Fitting a minibinder to a helix of a DUF5655 protein

A lone aspartate stood out on one helix of our target, an acidic side chain among leucines, alanines and an isoleucine. That helix, with a short neighbouring strand, formed the binding site on a DUF5655 domain-containing protein from Flammeovirgaceae. The structures and the effects of every mutation were all computed rather than measured.

The target sequence: MKNCNPRILVEEKHLHVLQCKTCKRIGLSFHNILISFSPNGFYTFSKSVIALDFDKVCIRQGNHTPFVILNSCHEDIQFNFSKEEFFQLKSGLAKAQLLLDAVSILNQ

The starting minibinder, 83 residues long: NRLIKEAWLLVRKAMKQKKARRAAKKKGKGKGVLSAKQEKKLDQQVKHIAMRMYLLMKDEKEREQMLKELEKEGMNTDETRKL

A model of the two together, with the target as the first chain:
């Protein structure tokens, strides 16, 4: 992100979500992943993740711990999340979207 | 919890802006006028944000404090209290 004096949406041990106040792009940092989103791209991504039920979409192979594969904005890049990682992400995205929705109300 | 407090401050600010728009409309100044449909949509958005905040809070004391402050600002919390 450029020097935009960002708004902190989420600040947790493994998850940071920031929005640049100038360009409105959203930065997501989650473990080893760093993604930049347009506001609409972030809304779409967040909505899709929040709607997923881990137990319905996870992959179970033999004795291995179940995991979920999530698409990124680029079709050649996919994320592999454990149940714990997925719930960390889902919870954080719900919080980020709550703040974005609240800010949107003030700007009407 | 810091995030919830920030969301709460934003909701309170939105409710204060609503009161200011009502006062300006009553005086006939029309500043920041919204249609009846837009006002209803805004009320629904504020209500849904409050419900989402309620679900994220785990401490019953904090939940009750939040609800009482929202009621003091004029929000109907009956539906939220049923969660």
């Amino acid at each position: 992100m450029k020097n935009c004096n960002p708004r902190i949406l989420v600040e947790e041990k493994h998850l940071h979500v920031l929005q640049c106040k100038t360009c409105k792009r959203i930065g997501l940092s989650f473990h080893n992943i760093l993604i930049s989103f347009s506001p609409n791209g972030f809304y779409t991504f967040s909505k899709s993740v929040i709607a997923l039920d881990f137990d319905k979409v996870c992959i179970r192979q033999g004795n291995h711990t179940p995991f979920v594969i999530l698409n990124s904005c680029h079709e050649d890049i996919q994320f592999n999340f454990s149940k714990e990682e997925f719930f960390q992400l889902k919870s954080g995205l719900a919080k980020a979207q709550l703040l974005l929705d609240a800010v949107s109300i003030l700007n009407q | 919890n810091r995030l919830i407090k920030e969301a709460w401050l934003l909701v309170r600010k939105a409710m204060k802006q609503k009161k200011a728009r009502r006062a300006a409309k009553k005086k006939g100044k029309g500043k920041g006028v919204l249609s009846a449909k837009q006002e209803k949509k805004l009320d629904q958005q504020v209500k849904h944000i409050a419900m989402r905040m309620y679900l994220l809070m785990k401490d019953e004391k904090e939940r009750e404090q939040m609800l009482k402050e929202l009621e003091k600002e004029g929000m109907n919390t009956d539906e939220t209290r049923k969660l």

The binder laid two helices against the site. From the first, Leu3 and Glu6 reached the target's strand, while Ala7, Leu10 and Lys13 followed the target's Leu98, Ala102 and Leu106. From the second, Leu42, Gln45 and Val46 gathered around the target's Ile105, Ile49 spanned its Leu98 to Ile105, and Arg52 paired with that aspartate, Asp101. Each round mutated the best design so far, which we will call the template.

We began with Glu6 to Leu, Gln17 to Arg and Gln45 to Glu, and the modelled interface held level. Leu6 gave up a salt bridge to the target's Arg7, Arg17 gained a hydrogen bond to the backbone of its Leu106, and Glu45 kept the old contacts with its Ile105 and Gln108. Gain and loss may have cancelled. The template stayed.

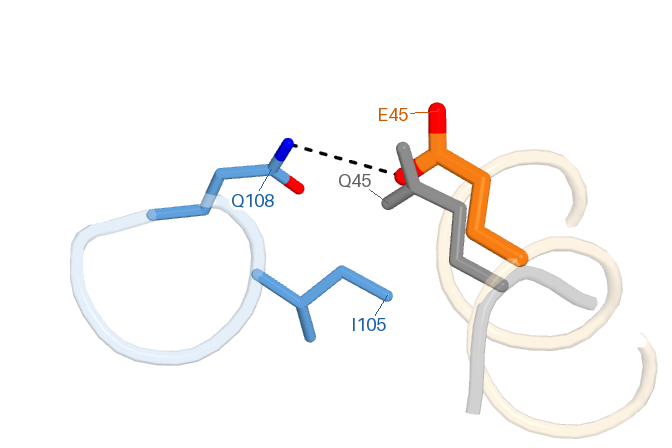
Gln45 to Glu beside the target's Ile105 and Gln108, with the old side chain gray, the new one orange and target residues blue. Only one of the repeated predictions is pictured each time, with dashes for its possible hydrogen bonds; the text counts only contacts that most of the models share.

Round two brought Lys18 to Met and Val46 to Met, and the modelled interface improved. Position 18 had no steady contact either way, while Met46 lay against the target's Ile105, as valine had. The binder's Leu42 shifted from Ile105 to the target's Gln108, whose backbone gained a hydrogen bond from Arg21. A flexible methionine may have let this end settle, though neither mutation was tested alone. Both entered the template.

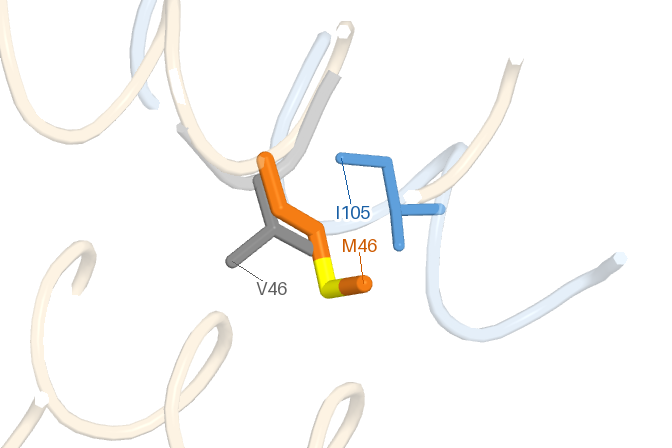
Val46 to Met beside the target's Ile105.

With Ile49 to Val and Met53 to Arg, the modelled interface deteriorated sharply. The binder could no longer be placed reliably. Ile49 had touched the target's Leu98, Asp101, Ala102 and Ile105, and Met53 had covered Leu98. Shortening one and putting a charge on the other plausibly spoiled this hydrophobic centre.

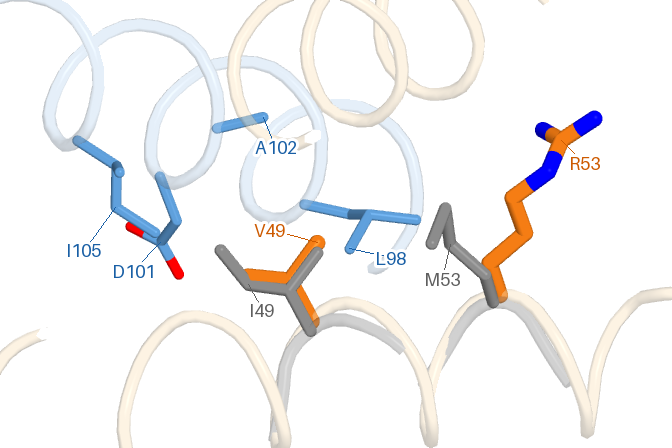
Ile49 to Val and Met53 to Arg, laid onto the earlier pose near the target's Leu98, Asp101, Ala102 and Ile105.

Gly30 to Lys, in round four, left the modelled interface essentially unchanged. This loop position made no lasting contact with the target as either residue, and a few contacts along the first helix shifted without net effect. We kept the template.

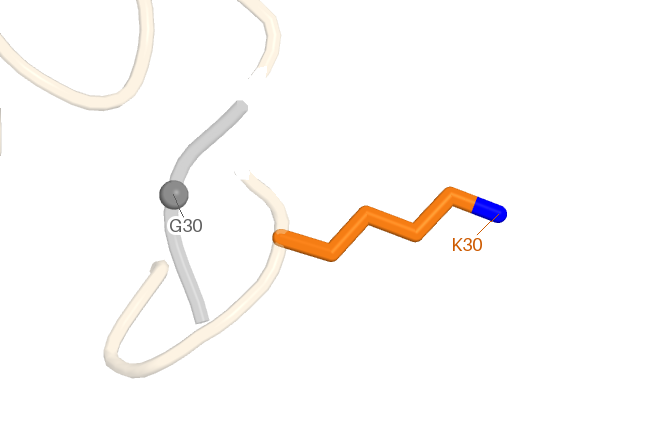
Gly30 to Lys, with no target residue near enough to draw.

Next came Val11 to Leu, Ile49 to Phe and Arg52 to Met. The modelled interface deteriorated badly, and no dependable pose emerged. Val11 had only grazed the target's Ala102, so there may have been little room for more bulk there or at position 49. Methionine also could not replace the salt bridge from Arg52 to the target's Asp101.

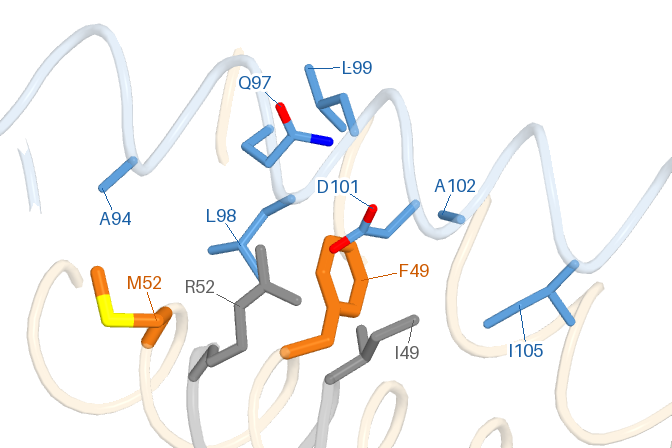
Ile49 to Phe and Arg52 to Met among target residues including Leu98, Asp101, Ala102 and Ile105.

Round six combined Glu6 to Phe, Gln45 to Arg and Met46 to Thr, and the modelled interface deteriorated steeply. Arg45 actually gained a salt bridge to the target's Asp101 and a hydrogen bond to its Ser104. But Phe6 lost the bridge to the target's Arg7, the smaller, polar Thr46 now faced its Ile105, and the binder's Ala7 left its Leu98. The new polar bonds apparently could not make up for the rest.

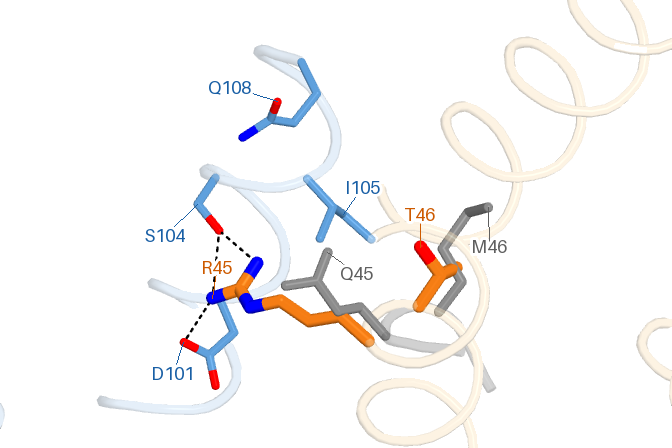
Gln45 to Arg and Met46 to Thr with the target's Asp101, Ser104, Ile105 and Gln108.

Leu10 to Glu with Ala14 to Leu caused a large deterioration of the modelled interface. The binder's position became uncertain. Leu10 had rested on the target's Ala102, Val103 and Leu106, a nonpolar surface with little to offer a carboxylate. Ala14 had sat against its Ile105 and Leu106, where leucine might not fit. Either could have been enough.

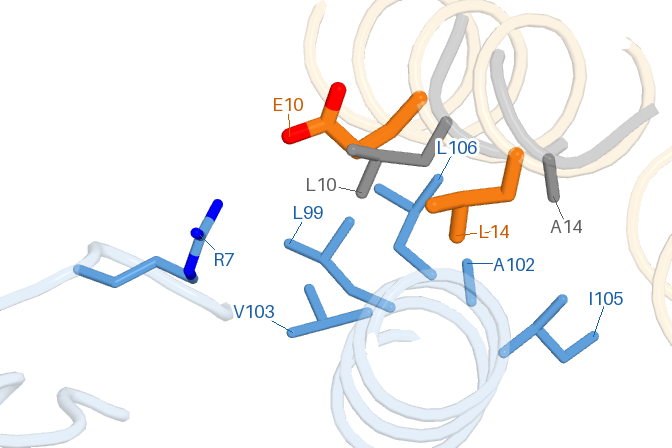
Leu10 to Glu and Ala14 to Leu, laid onto the earlier pose near the target's Ala102, Val103, Ile105 and Leu106.

In round eight, Glu6 to Phe was paired with Leu10 to Val, and the modelled interface deteriorated. Phe6 touched the target's Leu99 but could not pair with its Arg7. Val10 kept the target's Ala102 and Leu106 but fell short of Val103, and the binder's Ala14 lost Leu106. Leucine's reach probably mattered, although the phenylalanine may share the blame.

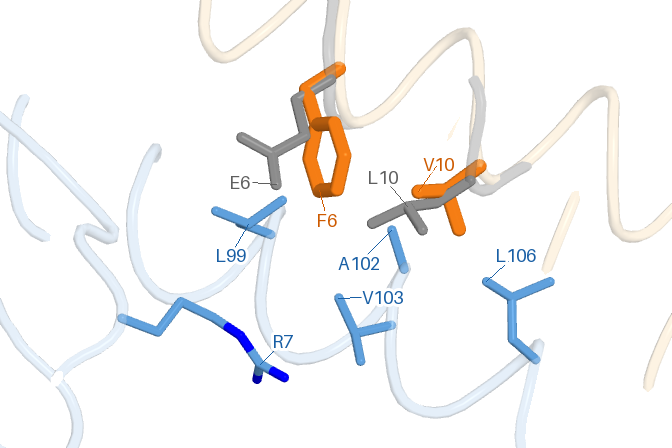
Leu10 to Val and Glu6 to Phe with the target's Arg7, Leu99, Ala102, Val103 and Leu106.

Then we had Gln17 to Lys on its own, and the modelled interface improved. Glutamine had scarcely reached the target's Leu106, whereas lysine hydrogen-bonded to its backbone. Carbonyls at the end of a helix lack their usual partners, which probably suited a long, positive side chain. Arginine had made the same bond in round one, where its companions may have masked a benefit. Lys17 joined the template.

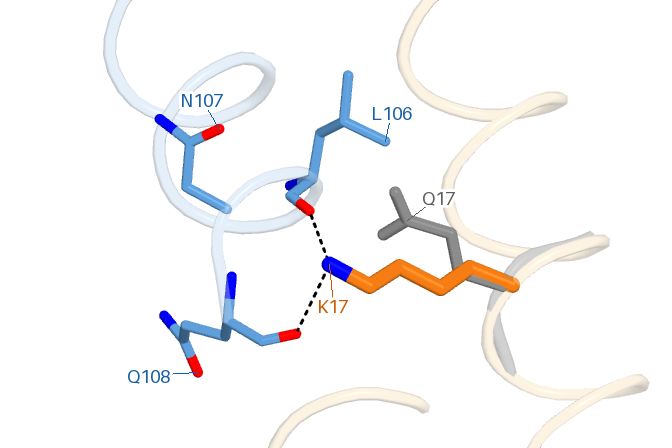
Gln17 to Lys beside the target's Leu106, Asn107 and Gln108.

Round ten made Gln45 to Thr, Ile49 to Asn and Leu56 to Tyr. The modelled interface deteriorated severely, leaving no trustworthy arrangement. Gln45 had leaned on the target's Ile105, and Leu56 had just brushed its Lys95 and Leu98. The likeliest cause was a polar amide replacing Ile49 between Leu98 and Ile105, though that mutation was not isolated.

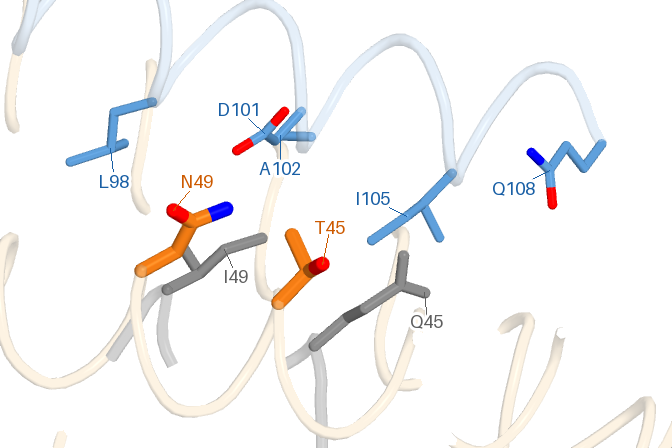
Ile49 to Asn and Gln45 to Thr with the target's Leu98, Asp101, Ala102, Ile105 and Gln108.

After Lys27 to Ala, Asp43 to Glu and His48 to Ser, the modelled interface stood about where it had been. None of these helical positions engaged the target consistently, before or after, and the template was retained.

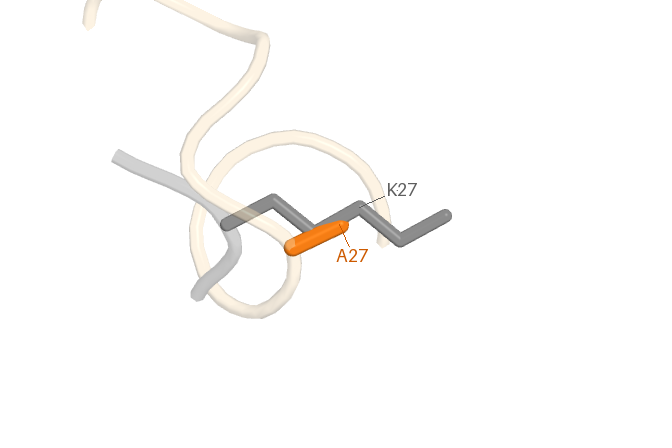
Lys27 to Ala, with no target residue close enough to show.

Round twelve, with Lys29 to Gly, Gly30 to Lys and Asp43 to Glu, made no real difference to the modelled interface. The swapped loop residues and the longer acid all stayed clear of the target. The binder's Leu3 picked up the target's Ile8, to no evident benefit, and nothing was carried forward.

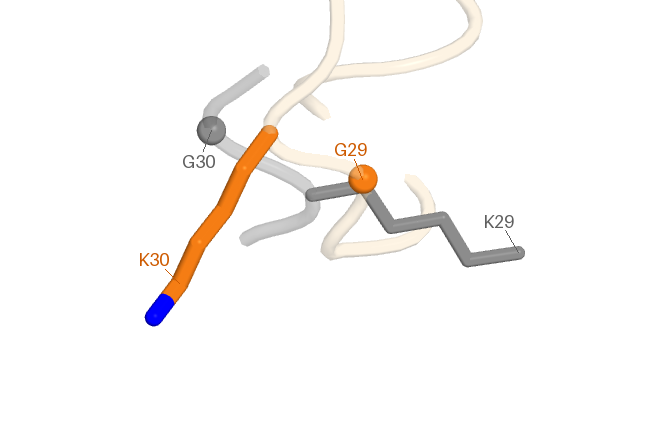
Lys29 to Gly and Gly30 to Lys, with no target residue in range.

Arg21 to Gln, Leu42 to Phe and Met53 to Gly arrived together, and the modelled interface improved. Gln21 lost the bond to the backbone of the target's Gln108, and Gly53 hardly touched its Leu98. Phe42, however, moved onto the target's Ile105 as Met46 came off it. Elsewhere, the binder's Leu56 took up the target's Leu98, Ala7 reached its Leu99, and Arg2 formed a salt bridge with its Glu11. The ring's broad surface and the space freed at position 53 may have let the helices reseat, but we could not apportion the credit. All three went into the template.

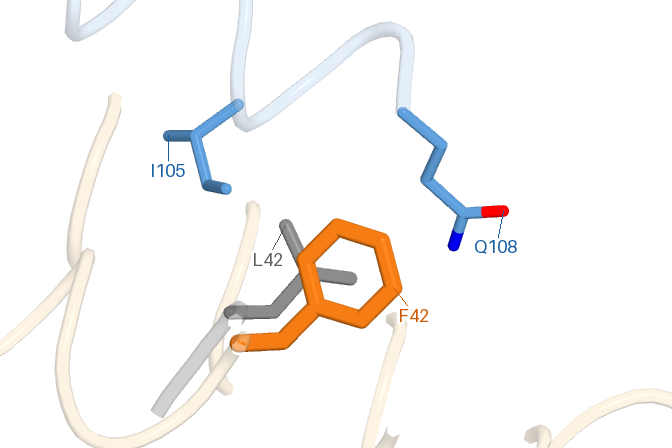
Leu42 to Phe beside the target's Ile105 and Gln108.

In round fourteen, Lys27 to Ala by itself left the modelled interface much the same. Neither side chain held on to the target, in keeping with round eleven, so the lysine remained.

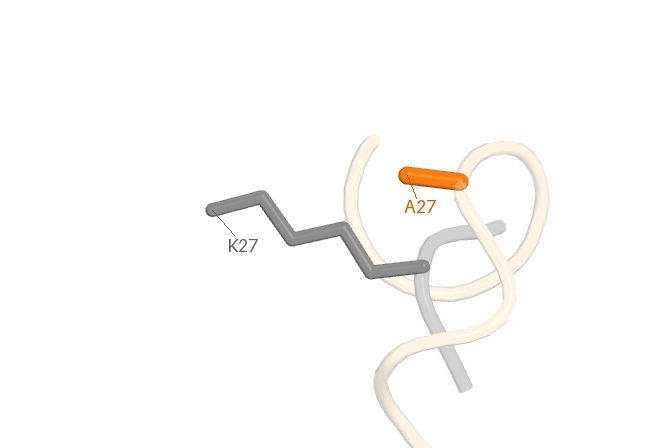
Lys27 to Ala, with no target residue nearby to draw.

With Trp8 to Leu, the modelled interface improved. Neither residue made steady contact with the target, so the contacts did not explain the result. Leucine might have favored the first helix or its packing within the binder, but that is conjecture. Leu8 became part of the template.

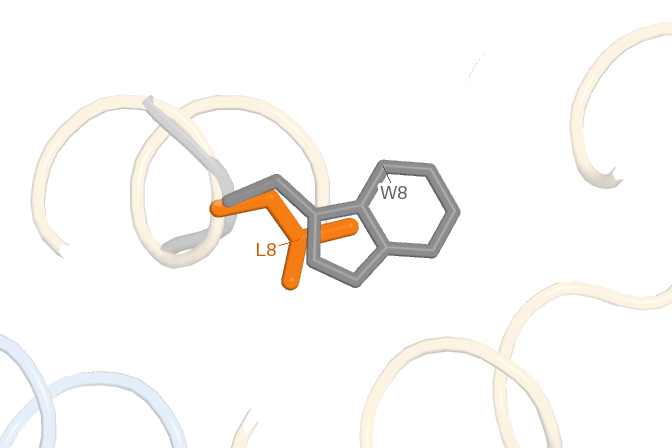
Trp8 to Leu, with no target residue within drawing distance.

Round sixteen introduced Ala7 to Trp, Val11 to Trp and Arg52 to Trp. The modelled interface deteriorated greatly, and the binder found no convincing pose. Ala7 had nestled against the target's Leu98 and Leu99, and Val11 had skimmed its Ala102, so large rings probably held the helices apart. Replacing Arg52 also removed the charge that paired with the target's Asp101.

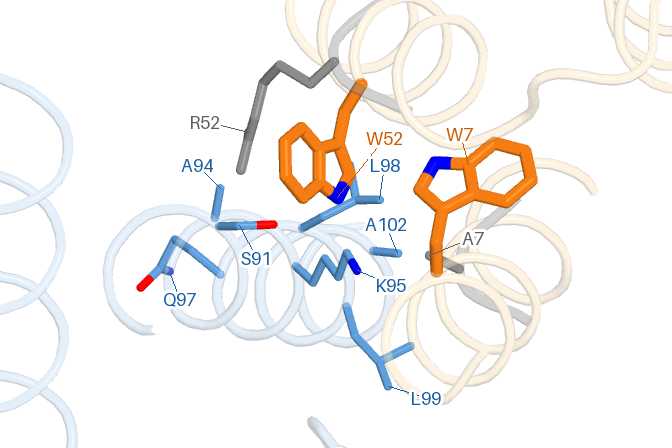
Arg52 to Trp and Ala7 to Trp, laid onto the earlier pose near target residues including Lys95, Leu98 and Leu99.

Ala14 to Leu, now alone, made the modelled interface deteriorate sharply. Leucine still touched the target's Ile105 and Leu106, but Lys17 lost its hydrogen bonds to the target's backbone at Leu106 and Gln108, and Leu56 left its Leu98. The larger side chain seemed to act as a wedge, which could also account for round seven.

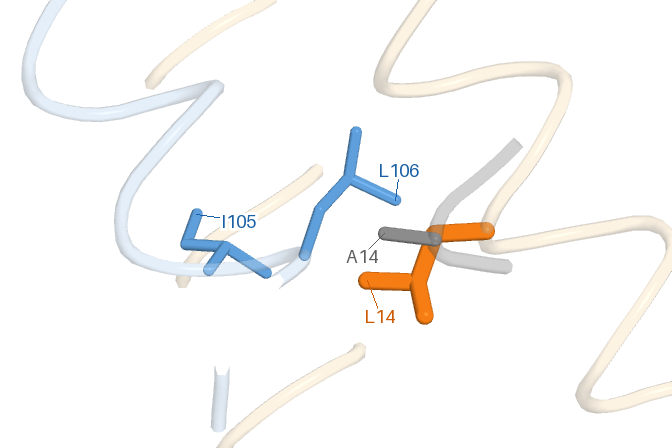
Ala14 to Leu against the target's Ile105 and Leu106.

Round eighteen joined Glu6 to Phe with Ala14 to Ile, and the modelled interface deteriorated by a wide margin. Phe6 traded the salt bridge with the target's Arg7 for contact with its Leu99. Ile14 kept alanine's partners, but Lys13 came off the target's Leu106 and Lys17 lost the backbone of its Gln108. This too suggested crowding at position 14, though the two mutations could not be separated.

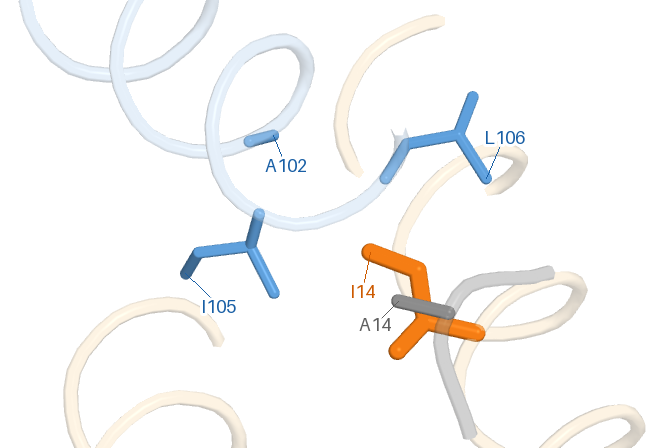
Ala14 to Ile with the target's Ala102, Ile105 and Leu106.

Ala7 to Val produced a large deterioration in the modelled interface. Valine kept the target's Leu98 but lost its Leu99. Around it, Leu3 slid from the target's Val10 to its Lys95 and Leu99, Ile4 left its Lys95, and Glu6 parted from its Arg7. Even this small addition of bulk apparently displaced the start of the helix, and valine also suits helices less well than alanine.

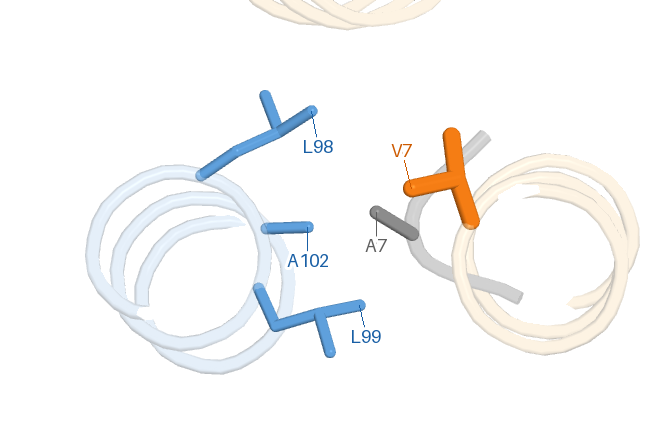
Ala7 to Val with the target's Leu98, Leu99 and Ala102.

The best design overall was therefore the template from round fifteen, carrying Leu8, Lys17, Met18, Gln21, Phe42, Met46 and Gly53. Its modelled interface was confidently placed and greatly improved over the start.

The final sequence: NRLIKEALLLVRKAMKKMKAQRAAKKKGKGKGVLSAKQEKKFDQQMKHIAMRGYLLMKDEKEREQMLKELEKEGMNTDETRKL

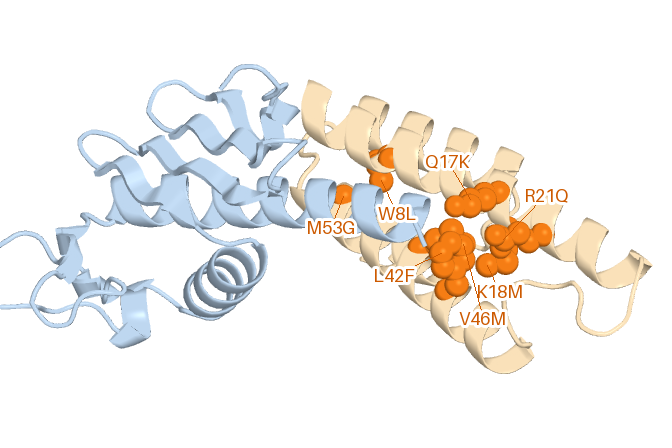
The final complex, with the target pale blue, the binder pale orange and side chains that differ from the start as orange spheres.

So what did this target want? The predictions favored a close hydrophobic fit along its helix. On the binder, that meant Ile49 across the target's Leu98, Ala102 and Ile105, Leu10 on its Ala102 and Val103, Phe42 and Met46 around its Ile105, and Leu56 by its Leu98. The clearest lesson was to keep alanine at binder positions 7 and 14, where single enlargements were very costly.

At the edges, the predictions favored Lys17 for the backbone at the end of the target's helix. The best design also kept Arg52 opposite the target's Asp101 and Glu6 opposite its Arg7, though neither was tested alone. Variants with smaller or polar residues at positions 10 and 49, or phenylalanine at 6 or 49, all fared worse, always alongside other mutations. The mutations tried at 27, 29, 30, 43 and 48 hardly mattered. Above all, the predictions favored filling the hydrophobic surface without adding bulk where the helices already met.